Q: The target is a polyhydroxyalkanoic acid system family protein from an uncultured Desulfobacter species.

Target sequence: MADIDINKSHNLKISEARTRLEKMAGDLQARYGIKSAWTGNTATLSGTGLKKGRVELSDTAINVQITLGFLAKAMKGKVQEQVNMALDHALS

Starting nanobody: QVQLVESGGGLVQAGGSLRLSCAASGFTFDDIVMGWYRQAPGKEREFVAAIAWSSGTTYYADSVKGRFTISRDNAKNTVYLQMNSLKPEDTAVYYCAVILFLGAFGLREKYYWGQGTQVTVSS

Predicted complex (target, then binder):
Amino acid sequence: MADIDINKSHNLKISEARTRLEKMAGDLQARYGIKSAWTGNTATLSGTGLKKGRVELSDTAINVQITLGFLAKAMKGKVQEQVNMALDHALS
Amino acid sequence: QVQLVESGGGLVQAGGSLRLSCAASGFTFDDIVMGWYRQAPGKEREFVAAIAWSSGTTYYADSVKGRFTISRDNAKNTVYLQMNSLKPEDTAVYYCAVILFLGAFGLREKYYWGQGTQVTVSS
Repeated sequence: MADIDINKSHNLKISEARTRLEKMAGDLQARYGIKSAWTGNTATLSGTGLKKGRVELSDTAINVQITLGFLAKAMKGKVQEQVNMALDHALS
Repeated sequence: QVQLVESGGGLVQAGGSLRLSCAASGFTFDDIVMGWYRQAPGKEREFVAAIAWSSGTTYYADSVKGRFTISRDNAKNTVYLQMNSLKPEDTAVYYCAVILFLGAFGLREKYYWGQGTQVTVSS
């Protein structure tokens, strides 16, 4: 069971949504060291404090599932808030 | 200046109890976890118990579940570890820790350590 499971609708072409998410992922890597590895429209996320992370992009939505490291679970609320804000910014 | 002051260690017979205290100062108490680690001679420091400061959520190593209880007193910026049913393998230096979660996502961990307090459990 993931600690965080966010689903956001989008009305972009999937290619444009993918481009925006890759740009966001590059910014997050540069600033915070969060890595992403894309295969098609799915990405895996890794970094300090993350046990597991997955992004799934479809024609209509983005789903983000994150499992946090043991003590990092204390930051679940902050992580969820920041992921929501980053997605909202990227899709606007 | 971040400061951690542990107390409550000592010598106790197997089956006995001890209560450790750790008073913290120099912190802004938002996104932190306070807790205890221990290190026996010749071993690596290992996690014992922690409490998330804001939510009160507790975390325990499997080896101490059911025997140890962590609690906090927000007014005194103090965390407590009640250690019951002590065993010789609990013998170690116990270190108080404060863990800050930094960065926009709160996932960059920074540890601050106390000086340690010796717990010795005789058979």

A: All structures and binding effects here are predictions from computer-built interfaces, not measurements.

Q: What does D31E/V33L/Y59F/A104H do to the starting nanobody?

A: It ranks higher and becomes the current lead. In CDR1, E31 keeps the salt bridge to target K78 and adds packing against it, while L33 rests against target L71 and A74, which valine only grazed. In CDR2, F59 sheds a hydroxyl and adds target A74 to its contacts with F70 and L71. In CDR3, H104 keeps the contact with target Y32 and gains a hydrogen bond to Q82. Longer reach and fuller packing plausibly help, though no single change can take the credit.

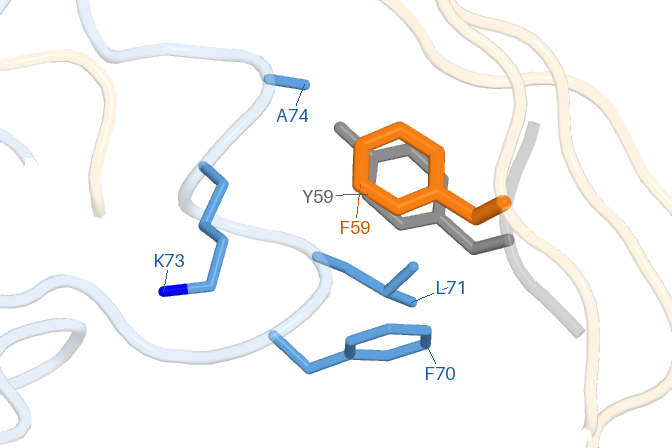
Y59F beside target F70, L71, K73 and A74, with the old side chain gray, the new one orange and target residues blue. The close-ups each come from a single predicted structure, whose polar contacts are dashed; the text goes by what most predictions agree on, which may be fewer bonds.

Q: How about G103E/F105I/L107K/Y111L, all in CDR3?

A: This variant is a far poorer predicted binder. In the current lead, the backbone of G103 hydrogen-bonds to target K78, F105 lies against target L28, Y32, I34 and Q82, and L107 meets target G49, L50 and V79. Binder Y111 only brushes target L71. The variant cannot be placed reliably, so its contacts are unknown, but losing a ring and putting a charge on a nonpolar patch are plausible costs.

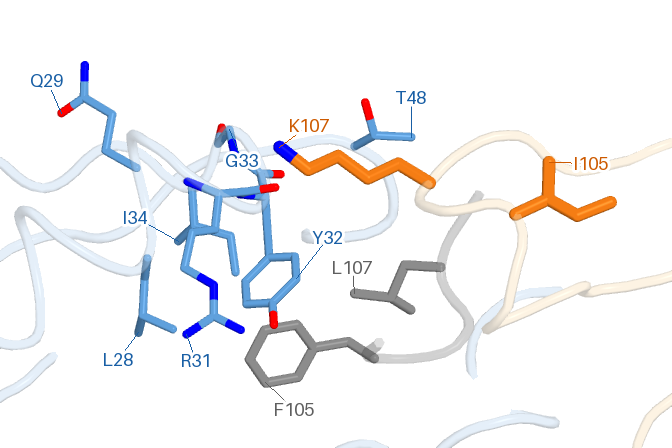
F105I/L107K laid onto the earlier pose, near target L28, Y32, I34 and T48.

Q: What happens with R108I/E109Q in CDR3?

A: It comes out ahead in the prediction, and both changes carry forward. Binder position 108 has no persistent target contact as either residue, and position 109 skims target L71 and A72 before and after. Two charges disappear from the loop, but the contacts do not explain the gain.

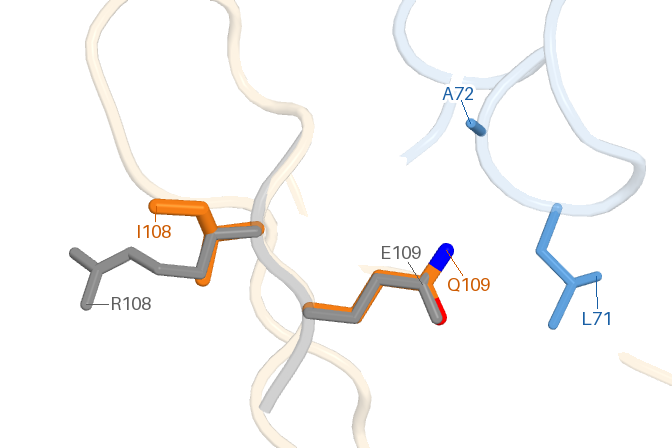
R108I/E109Q with target L71 and A72.

Q: And F101Y/G103L, in the same loop?

A: That ranks far lower than the current lead. Binder F101 sits against L71 and M75 on a target helix, and G103 supplies the backbone hydrogen bond to target K78. No dependable binding geometry emerges for the variant. Tyrosine may bring a hydroxyl into nonpolar surroundings, and leucine may crowd the loop or restrict a backbone shape that glycine allows.

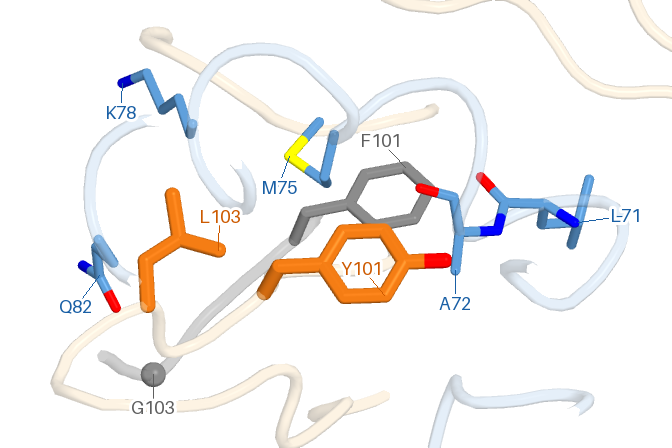
F101Y/G103L with target L71, A72, M75, K78 and Q82.

Q: How does the CDR3 variant G103E/F105Y/L107S/Q109I fare?

A: It is computed to be strongly unfavorable, and its position on the target is uncertain. Serine would offer target G49, L50 and V79 much less nonpolar surface than leucine does, while tyrosine adds a polar group to the ring beside target L28 and I34. Glutamate at binder 103 might look like a partner for target K78, but the existing bond uses the backbone. Binder Q109 has little contact to lose.

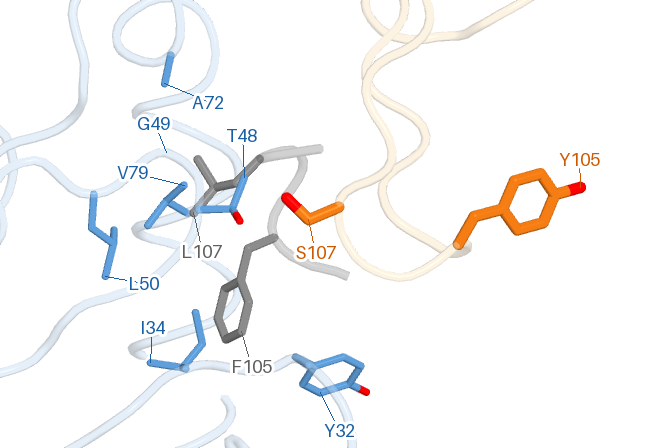
L107S/F105Y superimposed on the earlier pose, with target Y32, I34, G49, L50 and V79.

Q: What about E31I/G106S, in CDR1 and CDR3?

A: The pair is predicted to destabilize the complex greatly. Binder E31 lies against target M75 and pairs with K78 in a salt bridge that isoleucine cannot form. Binder G106 only grazes those two residues, though its flexibility may matter to the loop. With no trustworthy model of the variant bound, either explanation is an inference.

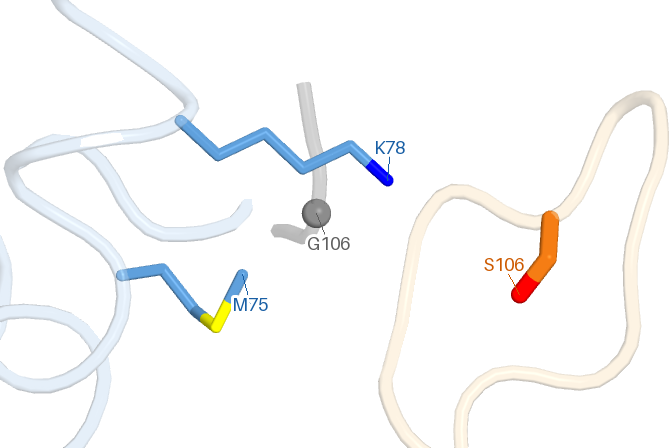
G106S laid onto the earlier pose, beside target M75 and K78.

Q: Where does L33W/F59Q/F101R/Q109R, spanning all three CDRs, land?

A: It comes out far behind in the prediction, with no clear docking arrangement. In the current lead, L33, F59 and F101 all press on target L71, and Q109 lightly touches it. Glutamine and arginine replace two aromatic rings with polar groups, and tryptophan may be too bulky at 33. Together they probably break up the hydrophobic cluster around that target leucine.

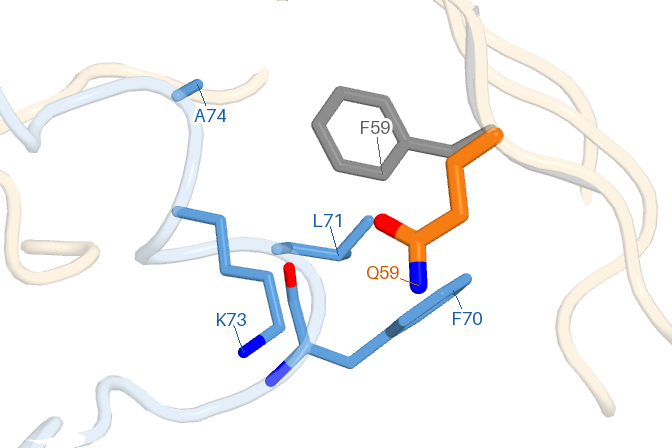
F59Q overlaid on the earlier pose, with target F70, L71, K73 and A74.

Q: What is the result of F29S/Y111R?

A: This is a better predicted binder and becomes the current lead. Position 29 in CDR1 makes no lasting contact with the target either way, and arginine at 111 in CDR3 brushes target L71 just as tyrosine did. Both changes trade aromatic side chains for more polar ones outside the main interface, but the contacts leave the improvement unexplained.

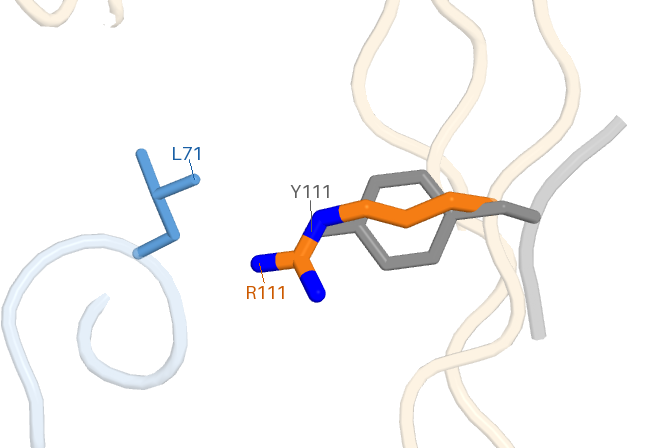
Y111R beside target L71.

Q: And F59H/I99L/F105Y/L107N, in CDR2 and CDR3?

A: It ranks much lower. In the current lead, F59 covers target F70, L71, K73 and A74, F105 now meets target L28, Y32, V79 and Q82, and I99 scarcely reaches target L71. The new contacts cannot be assigned. Binder positions 59, 105 and 107 all become more polar, which likely suits their largely nonpolar surroundings poorly.

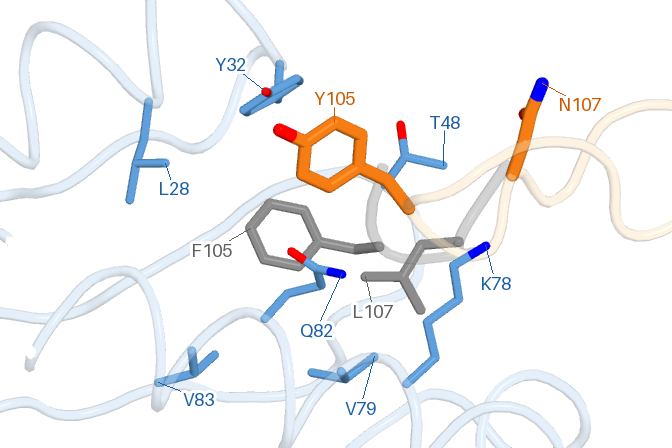
F105Y/L107N laid onto the earlier pose, near target L28, Y32, T48, V79 and Q82.

Q: How does L33F/F59V/F105S/L107V compare?

A: It is a much poorer predicted binder, without a reliable bound structure. Binder 33 grows beside target L71 and A74, while the other three side chains shrink. Valine is still hydrophobic, but may fall short of target F70 from position 59, or of L50 from 107. Serine at 105 gives up the ring that lies against target Y32.

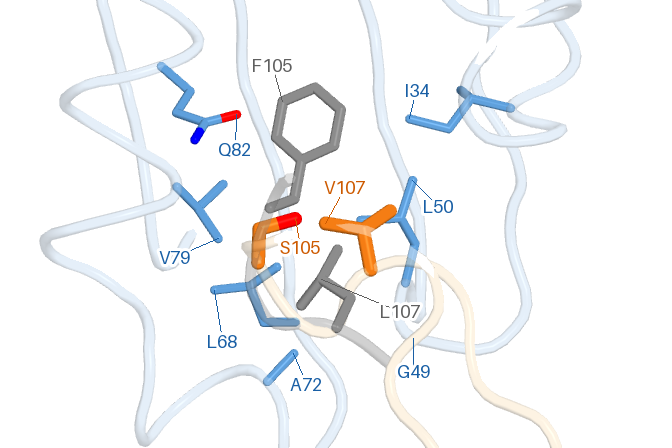
L107V/F105S with target I34, G49, L50, V79 and Q82.

Q: What does L33T/F101Y/G106S/L107F do?

A: The prediction puts it far behind and leaves its placement unresolved. Binder L33 and F101 both contact target L71 and A74, and each replacement introduces a hydroxyl. Serine may stiffen the loop at 106, and phenylalanine at 107 may not fit leucine's space by target G49, L50 and V79. These effects cannot be separated.

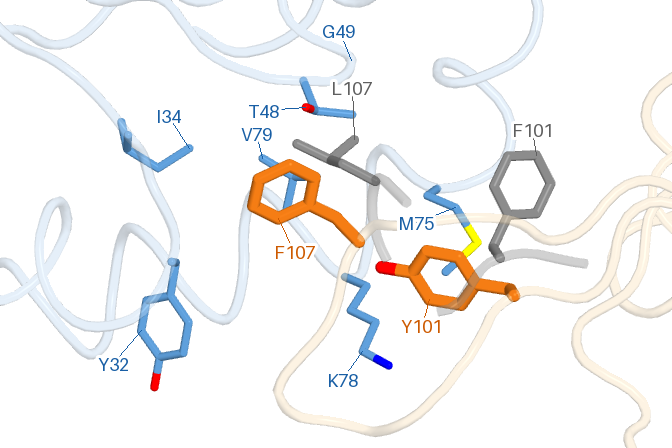
L107F/F101Y superimposed on the earlier pose, near target I34, G49, M75 and V79.

Q: What about F101R/Q109R on their own?

A: They are computed to be highly unfavorable, even with binder L33 and F59 intact. No convincing complex results. Since binder F101 packs against target L71, A74 and M75 while Q109 hardly touches the target, the charge at 101 is the likelier cause, though neither change is tested alone.

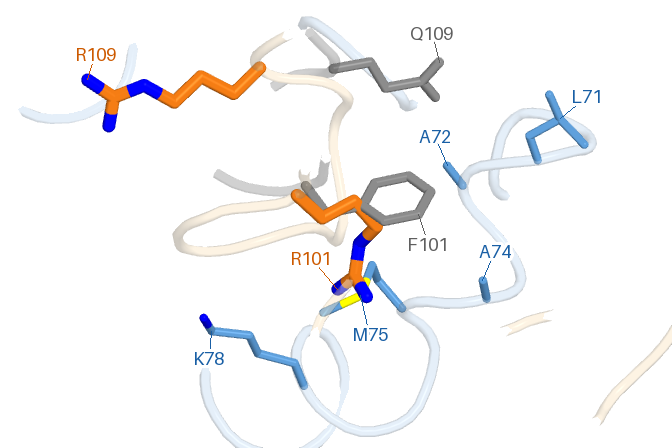
F101R/Q109R overlaid on the earlier pose, with target L71, A72, A74, M75 and K78.

Q: And F101H/G103S?

A: This variant ranks far lower, and its contacts are undetermined. Histidine keeps a ring at binder 101, but a smaller, more polar one that may suit target L71 and M75 less well. Binder G103 only grazes target K78 in the current lead, so any cost of serine there may come from altered loop shape.

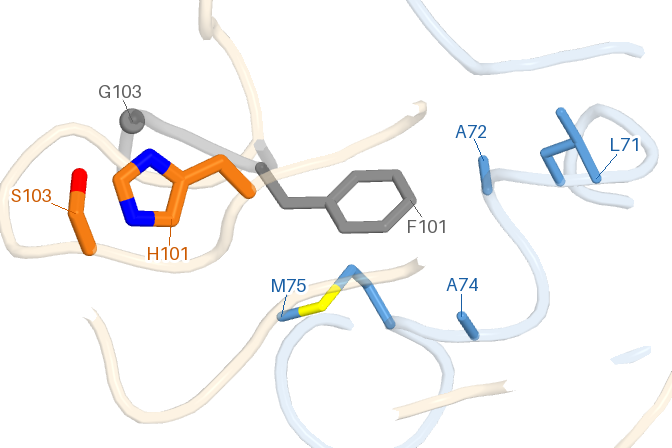
F101H/G103S laid onto the earlier pose, with target L71, A72, A74 and M75.

Q: How does F101T/G103D/L107M/Q109K turn out?

A: It is predicted to destabilize the complex severely, with no settled binding mode. Threonine removes the ring facing target L71, A74 and M75, and aspartate replaces the flexible glycine. Methionine keeps binder 107 nonpolar, and lysine alters a marginal contact, so those two may matter less, but this combination cannot show whether they are tolerated.

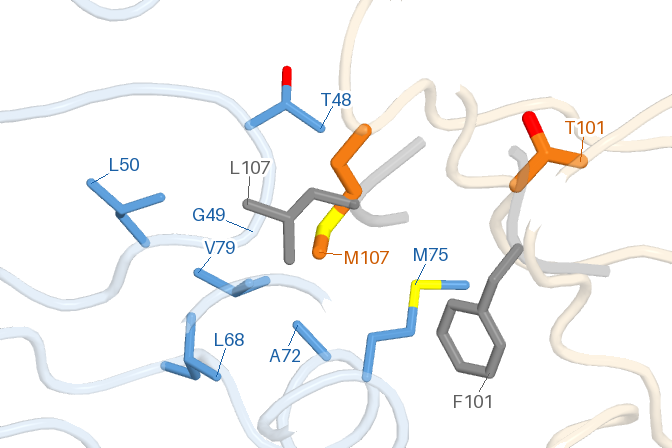
L107M/F101T with target G49, L50, A72, M75 and V79.

Q: What happens with H104A/F105P in CDR3?

A: It comes out far behind in the prediction. Returning binder 104 to alanine loses the packing and hydrogen bond with target Q82, and proline at 105 loses target L28, V79 and Q82. Both new residues keep only target Y32. That shrunken footprint probably explains the drop, and proline may also distort the backbone.

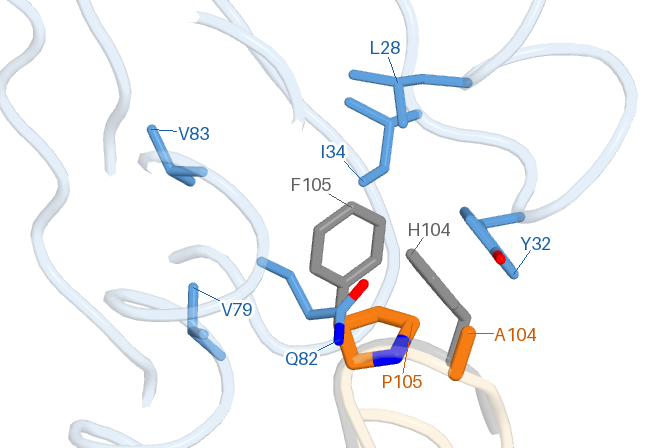
F105P/H104A with target L28, Y32, I34, V79, Q82 and V83.

Q: And E31D/I99V/F101W/F105K, in CDR1 and CDR3?

A: It ranks much lower, and the model cannot place it with confidence. Aspartate at binder 31 paired with target K78 in the starting design, and binder I99 makes little contact, so suspicion falls on the other two. Tryptophan may be oversized against target L71, A74 and M75, while lysine would bring a charge toward target L28 and V79.

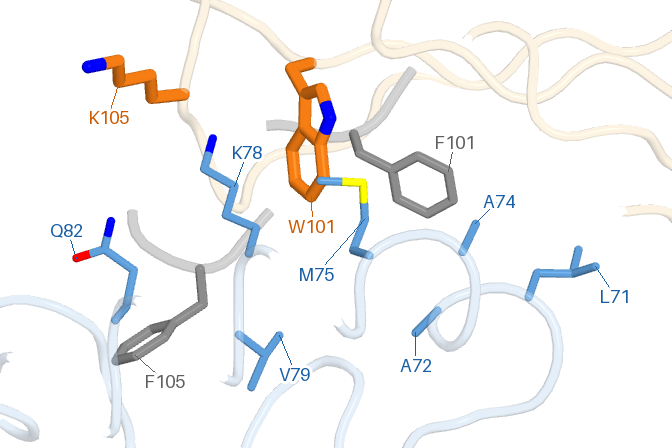
F105K/F101W overlaid on the earlier pose, near target L71, A74, M75, V79 and Q82.

Q: Which design is best overall?

A: The one carrying F29S/D31E/V33L/Y59F/A104H/R108I/E109Q/Y111R. It is a far better predicted binder than the start, with a confidently modelled interface.

Its sequence: QVQLVESGGGLVQAGGSLRLSCAASGFTSDEILMGWYRQAPGKEREFVAAIAWSSGTTFYADSVKGRFTISRDNAKNTVYLQMNSLKPEDTAVYYCAVILFLGHFGLIQKRYWGQGTQVTVSS

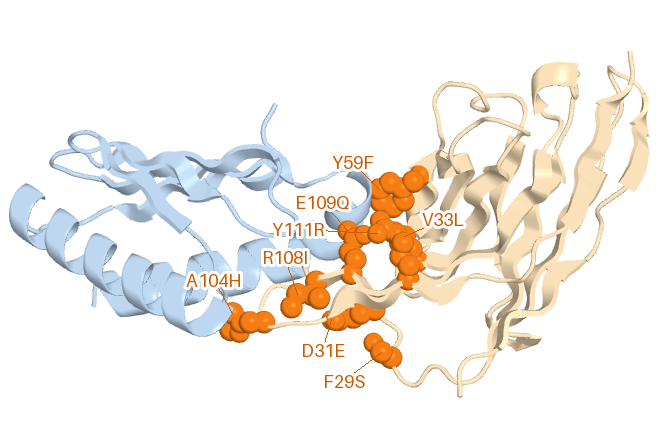
The whole final complex, with the target pale blue, the binder pale orange and side chains that differ from the start as orange spheres.

Q: What does this target want from a binder?

A: The predictions favor hydrophobic coverage of two patches. Binder L33, framework F47, F59 and F101 gather around target L71, between them also covering F70, A74 and M75. Binder F105 and L107 cover the patch formed by target L28, Y32, G49, L50 and V79. Two polar links complete the interface: acidic E31 on the binder pairs with target K78, and binder H104 hydrogen-bonds to target Q82.

The predictions also favor keeping phenylalanine at binder 101 and 105, leucine at 107 and glycine at 103 and 106. Every variant altering any of these ranks far lower, although each carries several changes, so no position is proven essential alone. Added charge, polarity or a different size there looks best avoided, while binder 29, 108, 109 and 111, which make little or no contact, appear to offer more room for change.